# Mutating a minibinder against an Acetobacter phage tail assembly protein

The target is a phage tail assembly protein from Acetobacter.

Target sequence: MSDTSKLTKKDPLADPRVTKNDDGSYTVQLTQSVQLIKDEPPLTSVTLGRVKGRSMVSMLDATGEGSRLEKLLLASADLVGPKGEAFMDNVEASDFLLLIGVASTFLASGQTTGQ

Starting binder sequence: SPPRISFRRIVRLFDALLAGEKVPELDEGQYRRLVAAAPRIRRKLSLATKAKILREAYEEVRAEMEAEGIKDEEEFMRRFAQRVARKLIEELNS

Folding the sequences together gives this model.
Amino acid sequence: MSDTSKLTKKDPLADPRVTKNDDGSYTVQLTQSVQLIKDEPPLTSVTLGRVKGRSMVSMLDATGEGSRLEKLLLASADLVGPKGEAFMDNVEASDFLLLIGVASTFLASGQTTGQ
Amino acid sequence: SPPRISFRRIVRLFDALLAGEKVPELDEGQYRRLVAAAPRIRRKLSLATKAKILREAYEEVRAEMEAEGIKDEEEFMRRFAQRVARKLIEELNS
């Protein structure tokens, strides 16, 4: 069924770790949990939604393309400030890449909410 | 099993590649082609396309190294950087 070429064309929204929620956001299961707040349970999933206008401007002002993807993820996940720093310190690369794949679908779909 | 790569390495590599910085992972020919193309890549490729390319490159290199039984992180980063550079240029020219 699957081969290497299928992996390179896989829609991130089709990944079995991705669940679409009733409100149009997506919840993504992490392969490695992420500790955000000391003495609280670690994060095992991330919910990604549309990026608000203020966060979009901040993302577009990023100084590099990788930094822009980082800001997209943090904005889509609503992981601002210290939580965002802790997330970035601990997120596994394959989890990060799935997350930015999912978050970017809100930009690539051509869908706009409220213009 | 393939090596675990920190997210920070991915971000910093991608920033360096598109800023036209010389990275040890690319050979001289790839570096020169990427530097020449980088302004157009930054301007013409959407962020979603760039994200897609990063994930494809990551998954392809992971699969290749798993099949070969190679676990070296530096070899992963070399293959990953080269794959990303190639895909960016191919996408620009498609």

None of these binders has been made or assayed; the structures and effects on binding are all predictions.

## Tryptophan in place of Ala51, glutamine in place of Glu56

Both mutations lie in the binder's third helix, where Ala51 rests against target Ile100 and Glu56 against target Thr8. The mutant scores far below the starting design, which remains the baseline.

No reliable bound arrangement emerges, so there are no new contacts to read. My guess is that an indole cannot fit where a methyl group meets the target helix, though the pair does not separate that from the glutamine's effect.

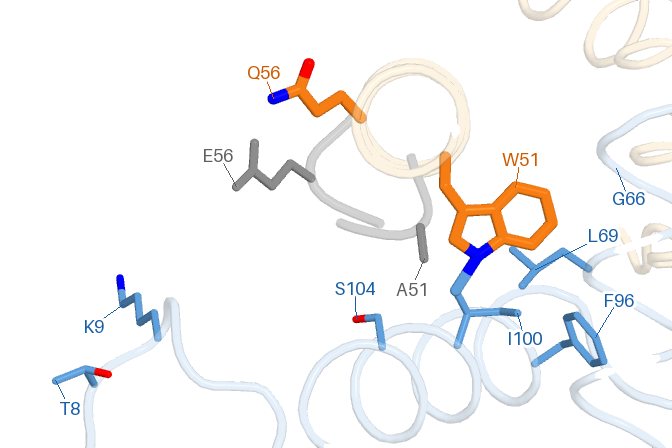
Tryptophan in place of Ala51 and glutamine in place of Glu56, with old side chains gray, new ones orange, and target residues including Thr8 and Ile100 blue. The close-ups each come from a single predicted structure, whose polar contacts are dashed; some don't hold up in repeat predictions, and the text doesn't count them.

## Tyrosine in place of Leu47

Earlier in the same helix, binder Leu47 sits among target Met59, Arg68, Leu69 and Leu72. Tyrosine here is expected to enhance affinity greatly, and this mutant becomes the baseline.

The ring keeps target Arg68 and Leu69, gives up Met59 and Leu72, and reaches Leu107. A few contacts elsewhere go, including a backbone hydrogen bond from binder Ile5 to target Ala93. Bridging the target helices that carry Leu69 and Leu107 probably outweighs those losses.

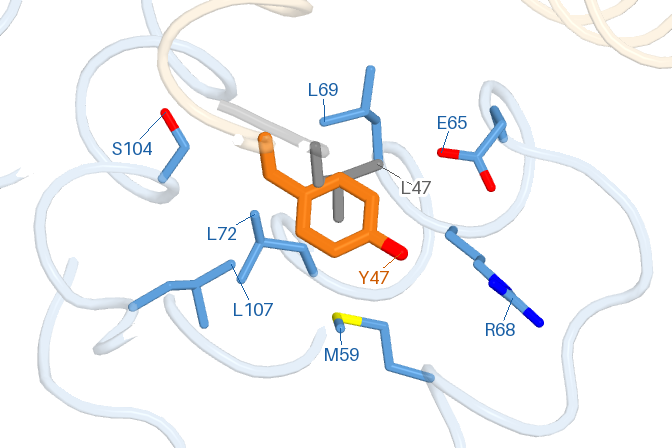
Tyrosine in place of Leu47, with target Met59, Arg68, Leu69, Leu72 and Leu107.

## Tryptophan in place of Tyr47, asparagine in place of Glu56

This mutant enlarges the binder ring lying against target Arg68, Leu69 and Leu107, and shortens binder Glu56, which now only grazes target Lys9. The predicted loss is large, and neither mutation is kept.

Trp47 holds target Arg68 and Leu69 but misses Leu107, while Asn56 just brushes target Lys10. With position 56 so peripheral, I suspect the indole is the wrong shape to bridge the helices, but it is not tested alone.

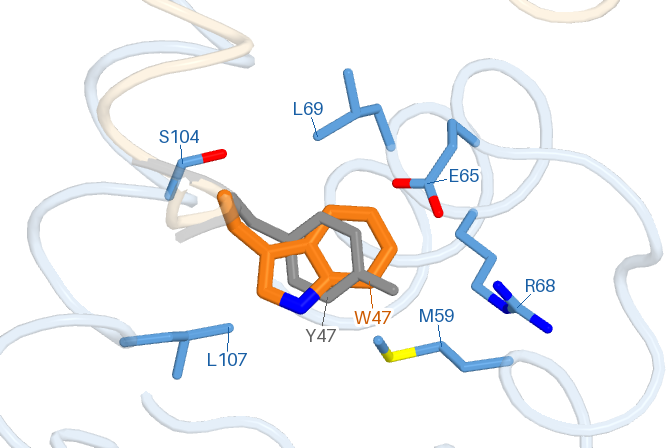
Tryptophan in place of Tyr47, beside target Arg68, Leu69 and Leu107.

## Tyrosine in place of Asp15, leucine in place of Thr49

Asp15, in the binder's first helix, nestles against target Gly64 and Gly66 and hydrogen-bonds to the backbone of Glu65, Gly66 and Ser67, as well as the Ser67 side chain. Binder Thr49, in the third helix, has no consistent partner. Together the mutations are expected to reduce affinity sharply, so the baseline stands.

The mutant cannot be placed on the target with confidence. Target Glu65 to Ser67 begin a helix, where exposed backbone amides favor a compact hydrogen-bond acceptor. Tyrosine probably cannot provide that cap, although the leucine may also contribute.

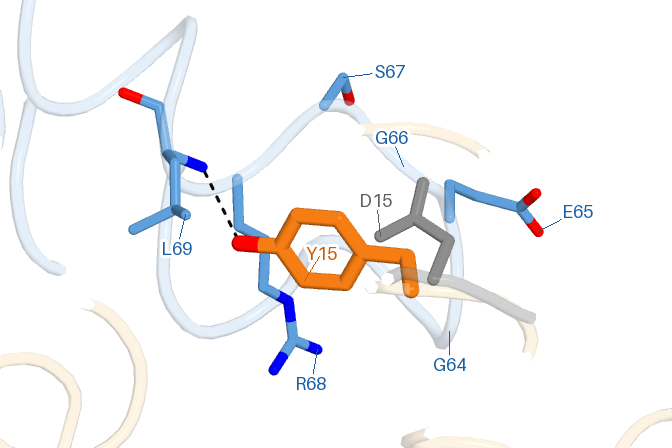
Tyrosine in place of binder Asp15, with target Gly64 through Leu69.

## Leucine in place of Glu56

Here binder Glu56, with its glancing contact to target Lys9, changes alone. The mutant scores level with the baseline and is not carried forward.

Leu56 lies against target Lys10. Binder Arg8 also gains a salt bridge to target Glu85, Tyr47 a hydrogen bond to target Arg68, and Lys52 a contact with target Leu7. The extra contacts bring no predicted benefit, which suggests that this edge of the interface contributes little.

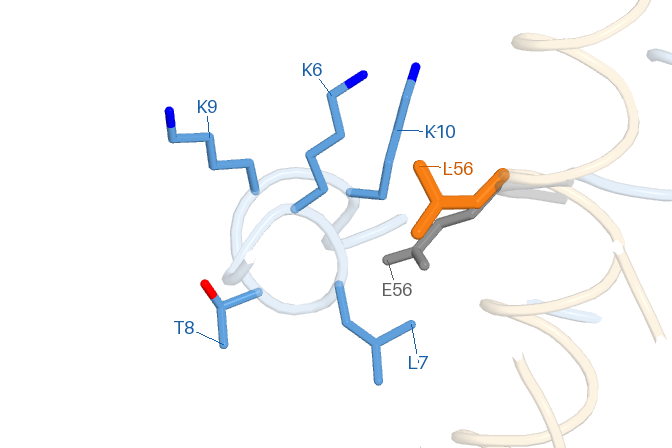
Leucine in place of Glu56, alongside target Lys6 through Lys10.

## Glutamate in place of Asp15

This mutation adds a methylene to binder Asp15, the cap on target Glu65, Gly66 and Ser67, and preserves its charge. The result is a large predicted loss, and aspartate stays.

Glu15 still touches target Gly66 and Ser67, but hydrogen-bonds only to the Ser67 backbone. The binder shifts: its Arg8 finds target Glu70 and Glu85, while its Phe14 leaves target Glu65 and Gly66. Charge alone seems insufficient when the longer side chain misplaces the accepting oxygens.

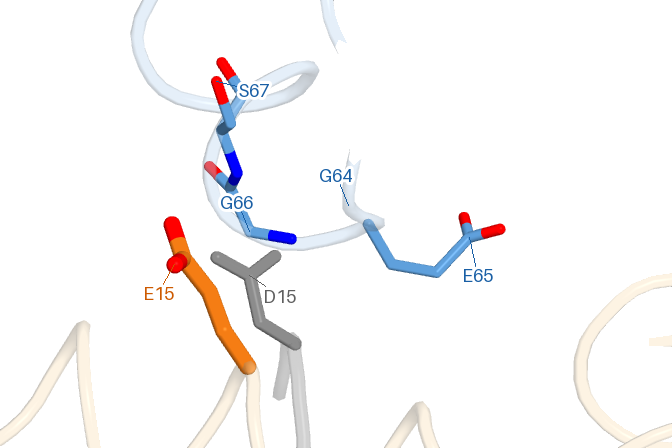
Glutamate in place of binder Asp15, with target Gly64, Glu65, Gly66 and Ser67.

## Arginine in place of Phe14

Next to the cap, binder Phe14 covers target Glu65, Gly66 and Leu69. With arginine there, the design scores below the baseline and is set aside.

Arg14 forms a salt bridge with target Glu70 instead, and the binder moves. Its Arg4 gains target Gln32 and Glu92, but its Ile10 and Val11 lose their packing. The new ion pairs apparently do not repay the loss of a flat ring over glycine and leucine.

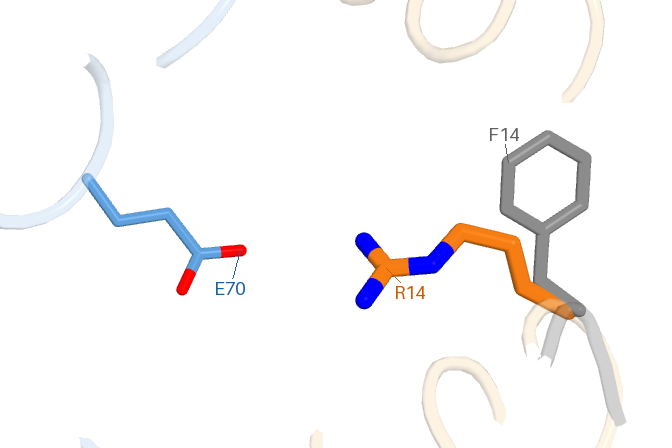
Arginine in place of Phe14, with target Glu70 and the old binder superimposed on the new pose.

## Leucine in place of Lys52, alanine in place of Met65

In the binder's third helix, Lys52 only skims target Lys9, and Met65 makes no lasting contact. The pair is expected to enhance affinity, and both mutations enter the baseline.

Leu52 settles against target Lys9 and Lys10, while Ala65 stays off the target. Binder Arg4 gains a salt bridge to target Glu92, and Tyr47 a hydrogen bond to target Arg68. Removing a positive charge beside lysines and packing against their aliphatic stems could explain the result, but the alanine may share the credit.

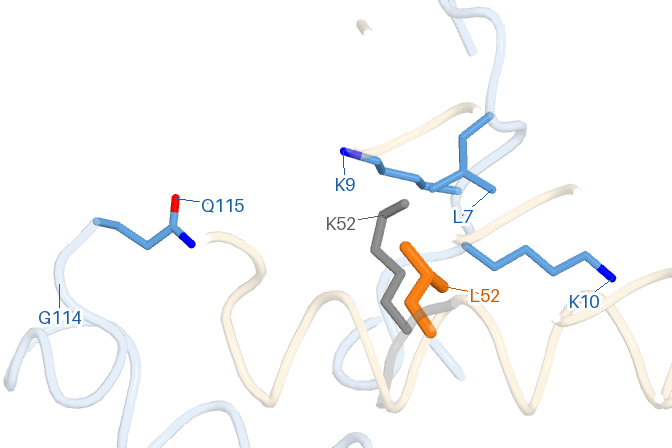
Leucine in place of Lys52, near target Leu7, Lys9 and Lys10.

## Lysine in place of Asp15

Binder Asp15, still hydrogen-bonded to target Glu65 through Ser67, gives way to a long, positive side chain. This mutant falls far below the baseline and is dropped.

Lys15 hardly reaches target Gly66, and the capping bonds vanish. Binder Phe7 also loses target Val91, and Ile10 loses target Leu97. An ammonium group cannot accept hydrogen bonds from backbone amides, which is the likely problem.

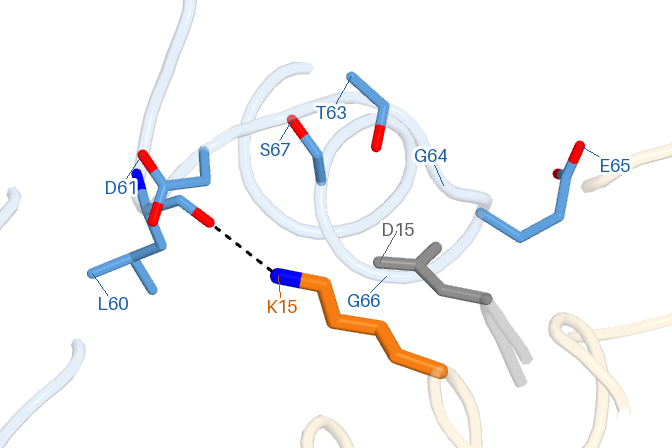
Lysine in place of binder Asp15, with target Thr63 through Ser67.

## Alanine in place of Phe7

Phe7, in the binder's first helix, contacts a hydrophobic patch of target Met88, Val91 and Phe96. Cutting it back to alanine gives a predicted gain and a new baseline.

Ala7 retains only target Phe96, and binder Arg4 loses its bridge to target Glu92. However, binder Arg8 now hydrogen-bonds to the backbone of target Glu85, binder Asp15 presses against target Ser67, and Tyr47 hydrogen-bonds to target Glu65. Perhaps the ring was keeping its neighbors from seating fully.

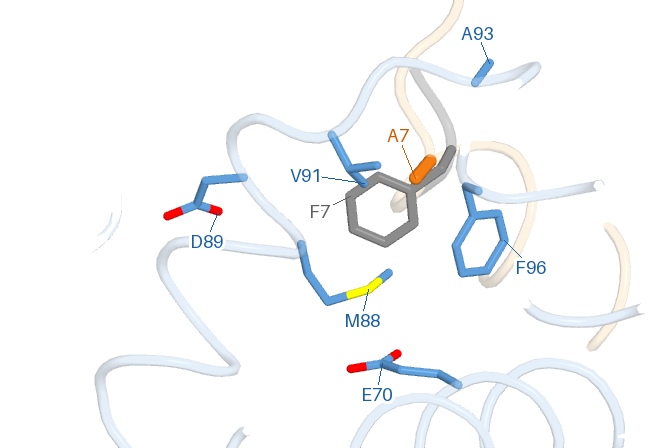
Alanine in place of Phe7, with target Met88, Val91 and Phe96.

## Glutamate in place of Arg43

Arg43, in the binder's second helix, makes marginal contact with target Thr112 and Gln115. Reversing its charge leaves predicted affinity essentially unchanged, so the baseline keeps arginine.

Glu43 has no stable partner on the target. Presumably the arginine's contacts with that loop are too slight to be missed.

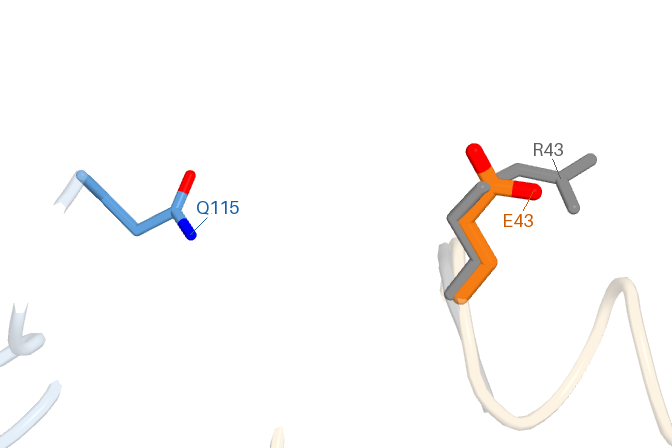
Glutamate in place of Arg43, with target Gln115.

## Valine in place of Ala51, glutamine in place of Tyr58

Along the binder's third helix, Ala51 meets target Ile100, and Tyr58 lies across target Ala93, Ser94 and Leu97. These mutations are expected to reduce affinity, and neither is retained.

Val51 adds target Leu69 to its Ile100 contact, whereas Gln58 loses target Ala93. Binder Tyr47 also lets go of target Glu65, and Ile10 of target Leu97, despite new contacts near the binder's N-terminus. Crowding by the branched valine, loss of the aromatic surface, or both could be responsible.

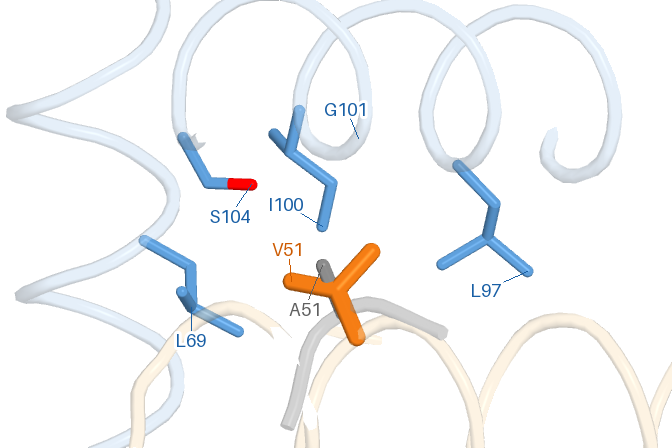
Valine in place of Ala51, among target Leu69, Leu97 and Ile100.

## Alanine in place of Glu56, glutamate in place of Arg62

Both binder residues sit in the third helix at the rim of the interface, Glu56 brushing target Lys10 and Arg62 target Glu92. The mutant scores about the same as the baseline, which is kept.

Neither new side chain holds a target contact. Binder Arg4 regains target Glu92 and the Arg43 backbone bonds to target Thr113, while Ala48 leaves target Ser104. These look like minor exchanges with little net effect.

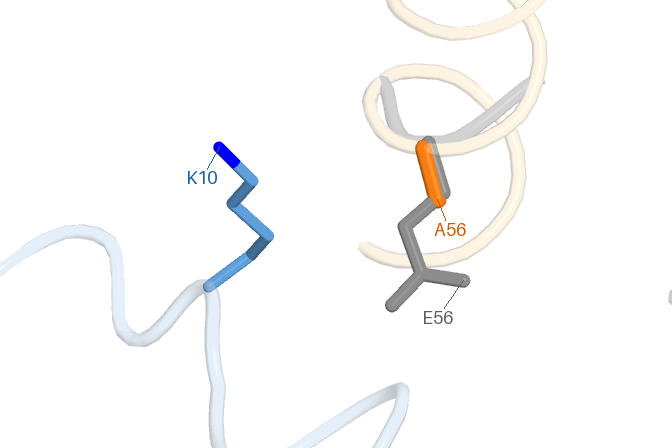
Alanine in place of Glu56, with target Lys10.

## Isoleucine in place of Leu52

In the current baseline, binder Leu52 leans on target Pro12. Its isomer brings neither a predicted gain nor a loss, and leucine stays.

Ile52 touches the same proline, so this spot seems indifferent to where the aliphatic side chain branches.

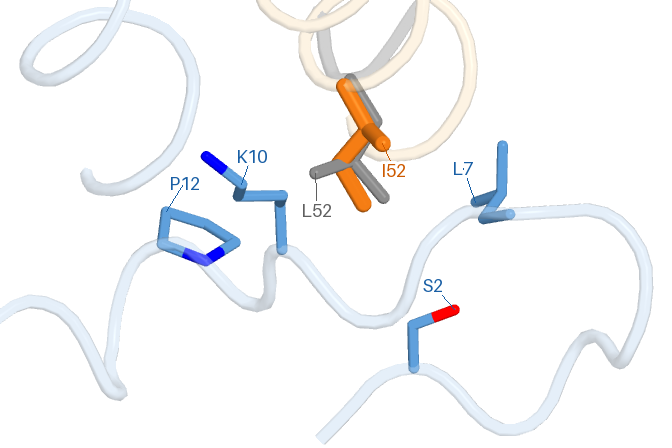
Isoleucine in place of Leu52, near target Lys10 and Pro12.

## Asparagine in place of Asp15 and of Arg62

This mutant neutralizes binder Asp15, the cap on target Glu65 through Ser67, and binder Arg62, which grazes target Glu92. Affinity is expected to stay about the same, and the baseline is unchanged.

Asn15 preserves the hydrogen bonds to the target backbone and the Ser67 side chain, while Asn62 makes no persistent contact. Asparagine has aspartate's length and still offers an accepting oxygen. Unless the second mutation masks a cost, the cap depends more on geometry than on charge.

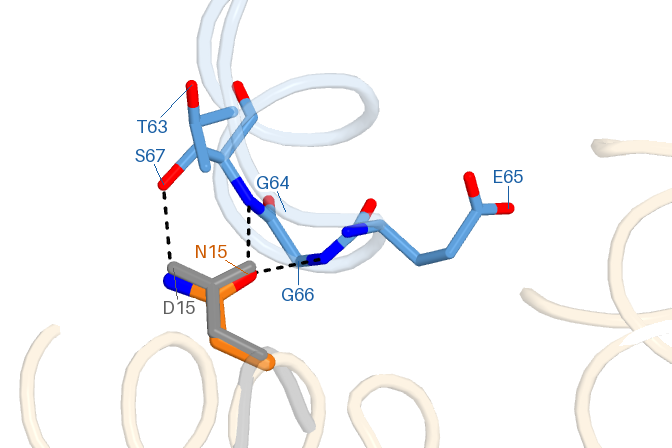
Asparagine in place of binder Asp15, with target Gly64 through Ser67.

## Asparagine in place of Phe14, methionine in place of Tyr58

Two binder rings change together: Phe14, over target Glu65, Gly66 and Leu69, and Tyr58, over target Ala93, Ser94 and Leu97. The mutant scores below the baseline and is not adopted.

Asn14 keeps only target Gly66, and Met58 only target Leu97. Binder Ile5 and Leu54 pick up target Ala93 and Leu97, respectively, but that apparently does not replace the broad aromatic packing. The cost cannot be divided between the two mutations.

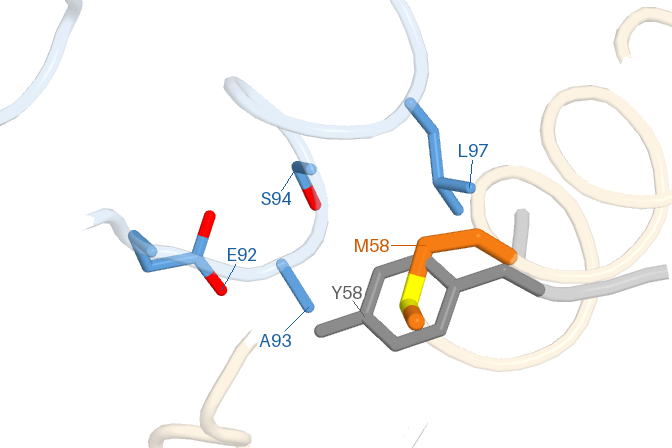
Methionine in place of Tyr58, with target Ala93, Ser94 and Leu97.

## The resulting design and what the target favors

The best design carries alanine in place of Phe7, tyrosine in place of Leu47, leucine in place of Lys52 and alanine in place of Met65. It scores far above the start, and its interface is predicted with confidence.

Final binder sequence: SPPRISARRIVRLFDALLAGEKVPELDEGQYRRLVAAAPRIRRKLSYATKALILREAYEEVRAEAEAEGIKDEEEFMRRFAQRVARKLIEELNS

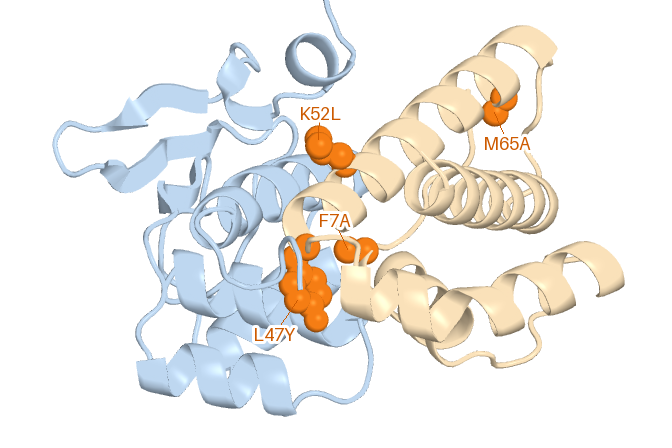
The whole final complex, with the target pale blue, the binder pale orange, and side chains that differ from the start as orange spheres.

The predictions favor a short hydrogen-bond acceptor at binder position 15, aspartate or apparently asparagine, to cap the target helix beginning at Glu65. Beside it they favor Phe14 over target Gly66 and Leu69, and tyrosine at 47 to span target Leu69 and Leu107 while hydrogen-bonding to Glu65 and Arg68. Alanine is preferred to phenylalanine at 7. Paired mutations suggest, less firmly, alanine at 51 against target Ile100, an aromatic ring at 58 over target Ala93, Ser94 and Leu97, and leucine or isoleucine at 52.

Salt bridges complete the modelled interface, joining binder Arg8 to target Glu85 and Asp89, binder Lys50 to target Glu65, and binder Arg55 to the target's own Asp15, though no mutation probes them directly.

The predictions argue against longer side chains at binder position 15, arginine at 14, and probably tryptophan at 47 or added bulk at 51. Rim positions 43, 56 and 62 appear to tolerate change but offer little predicted gain.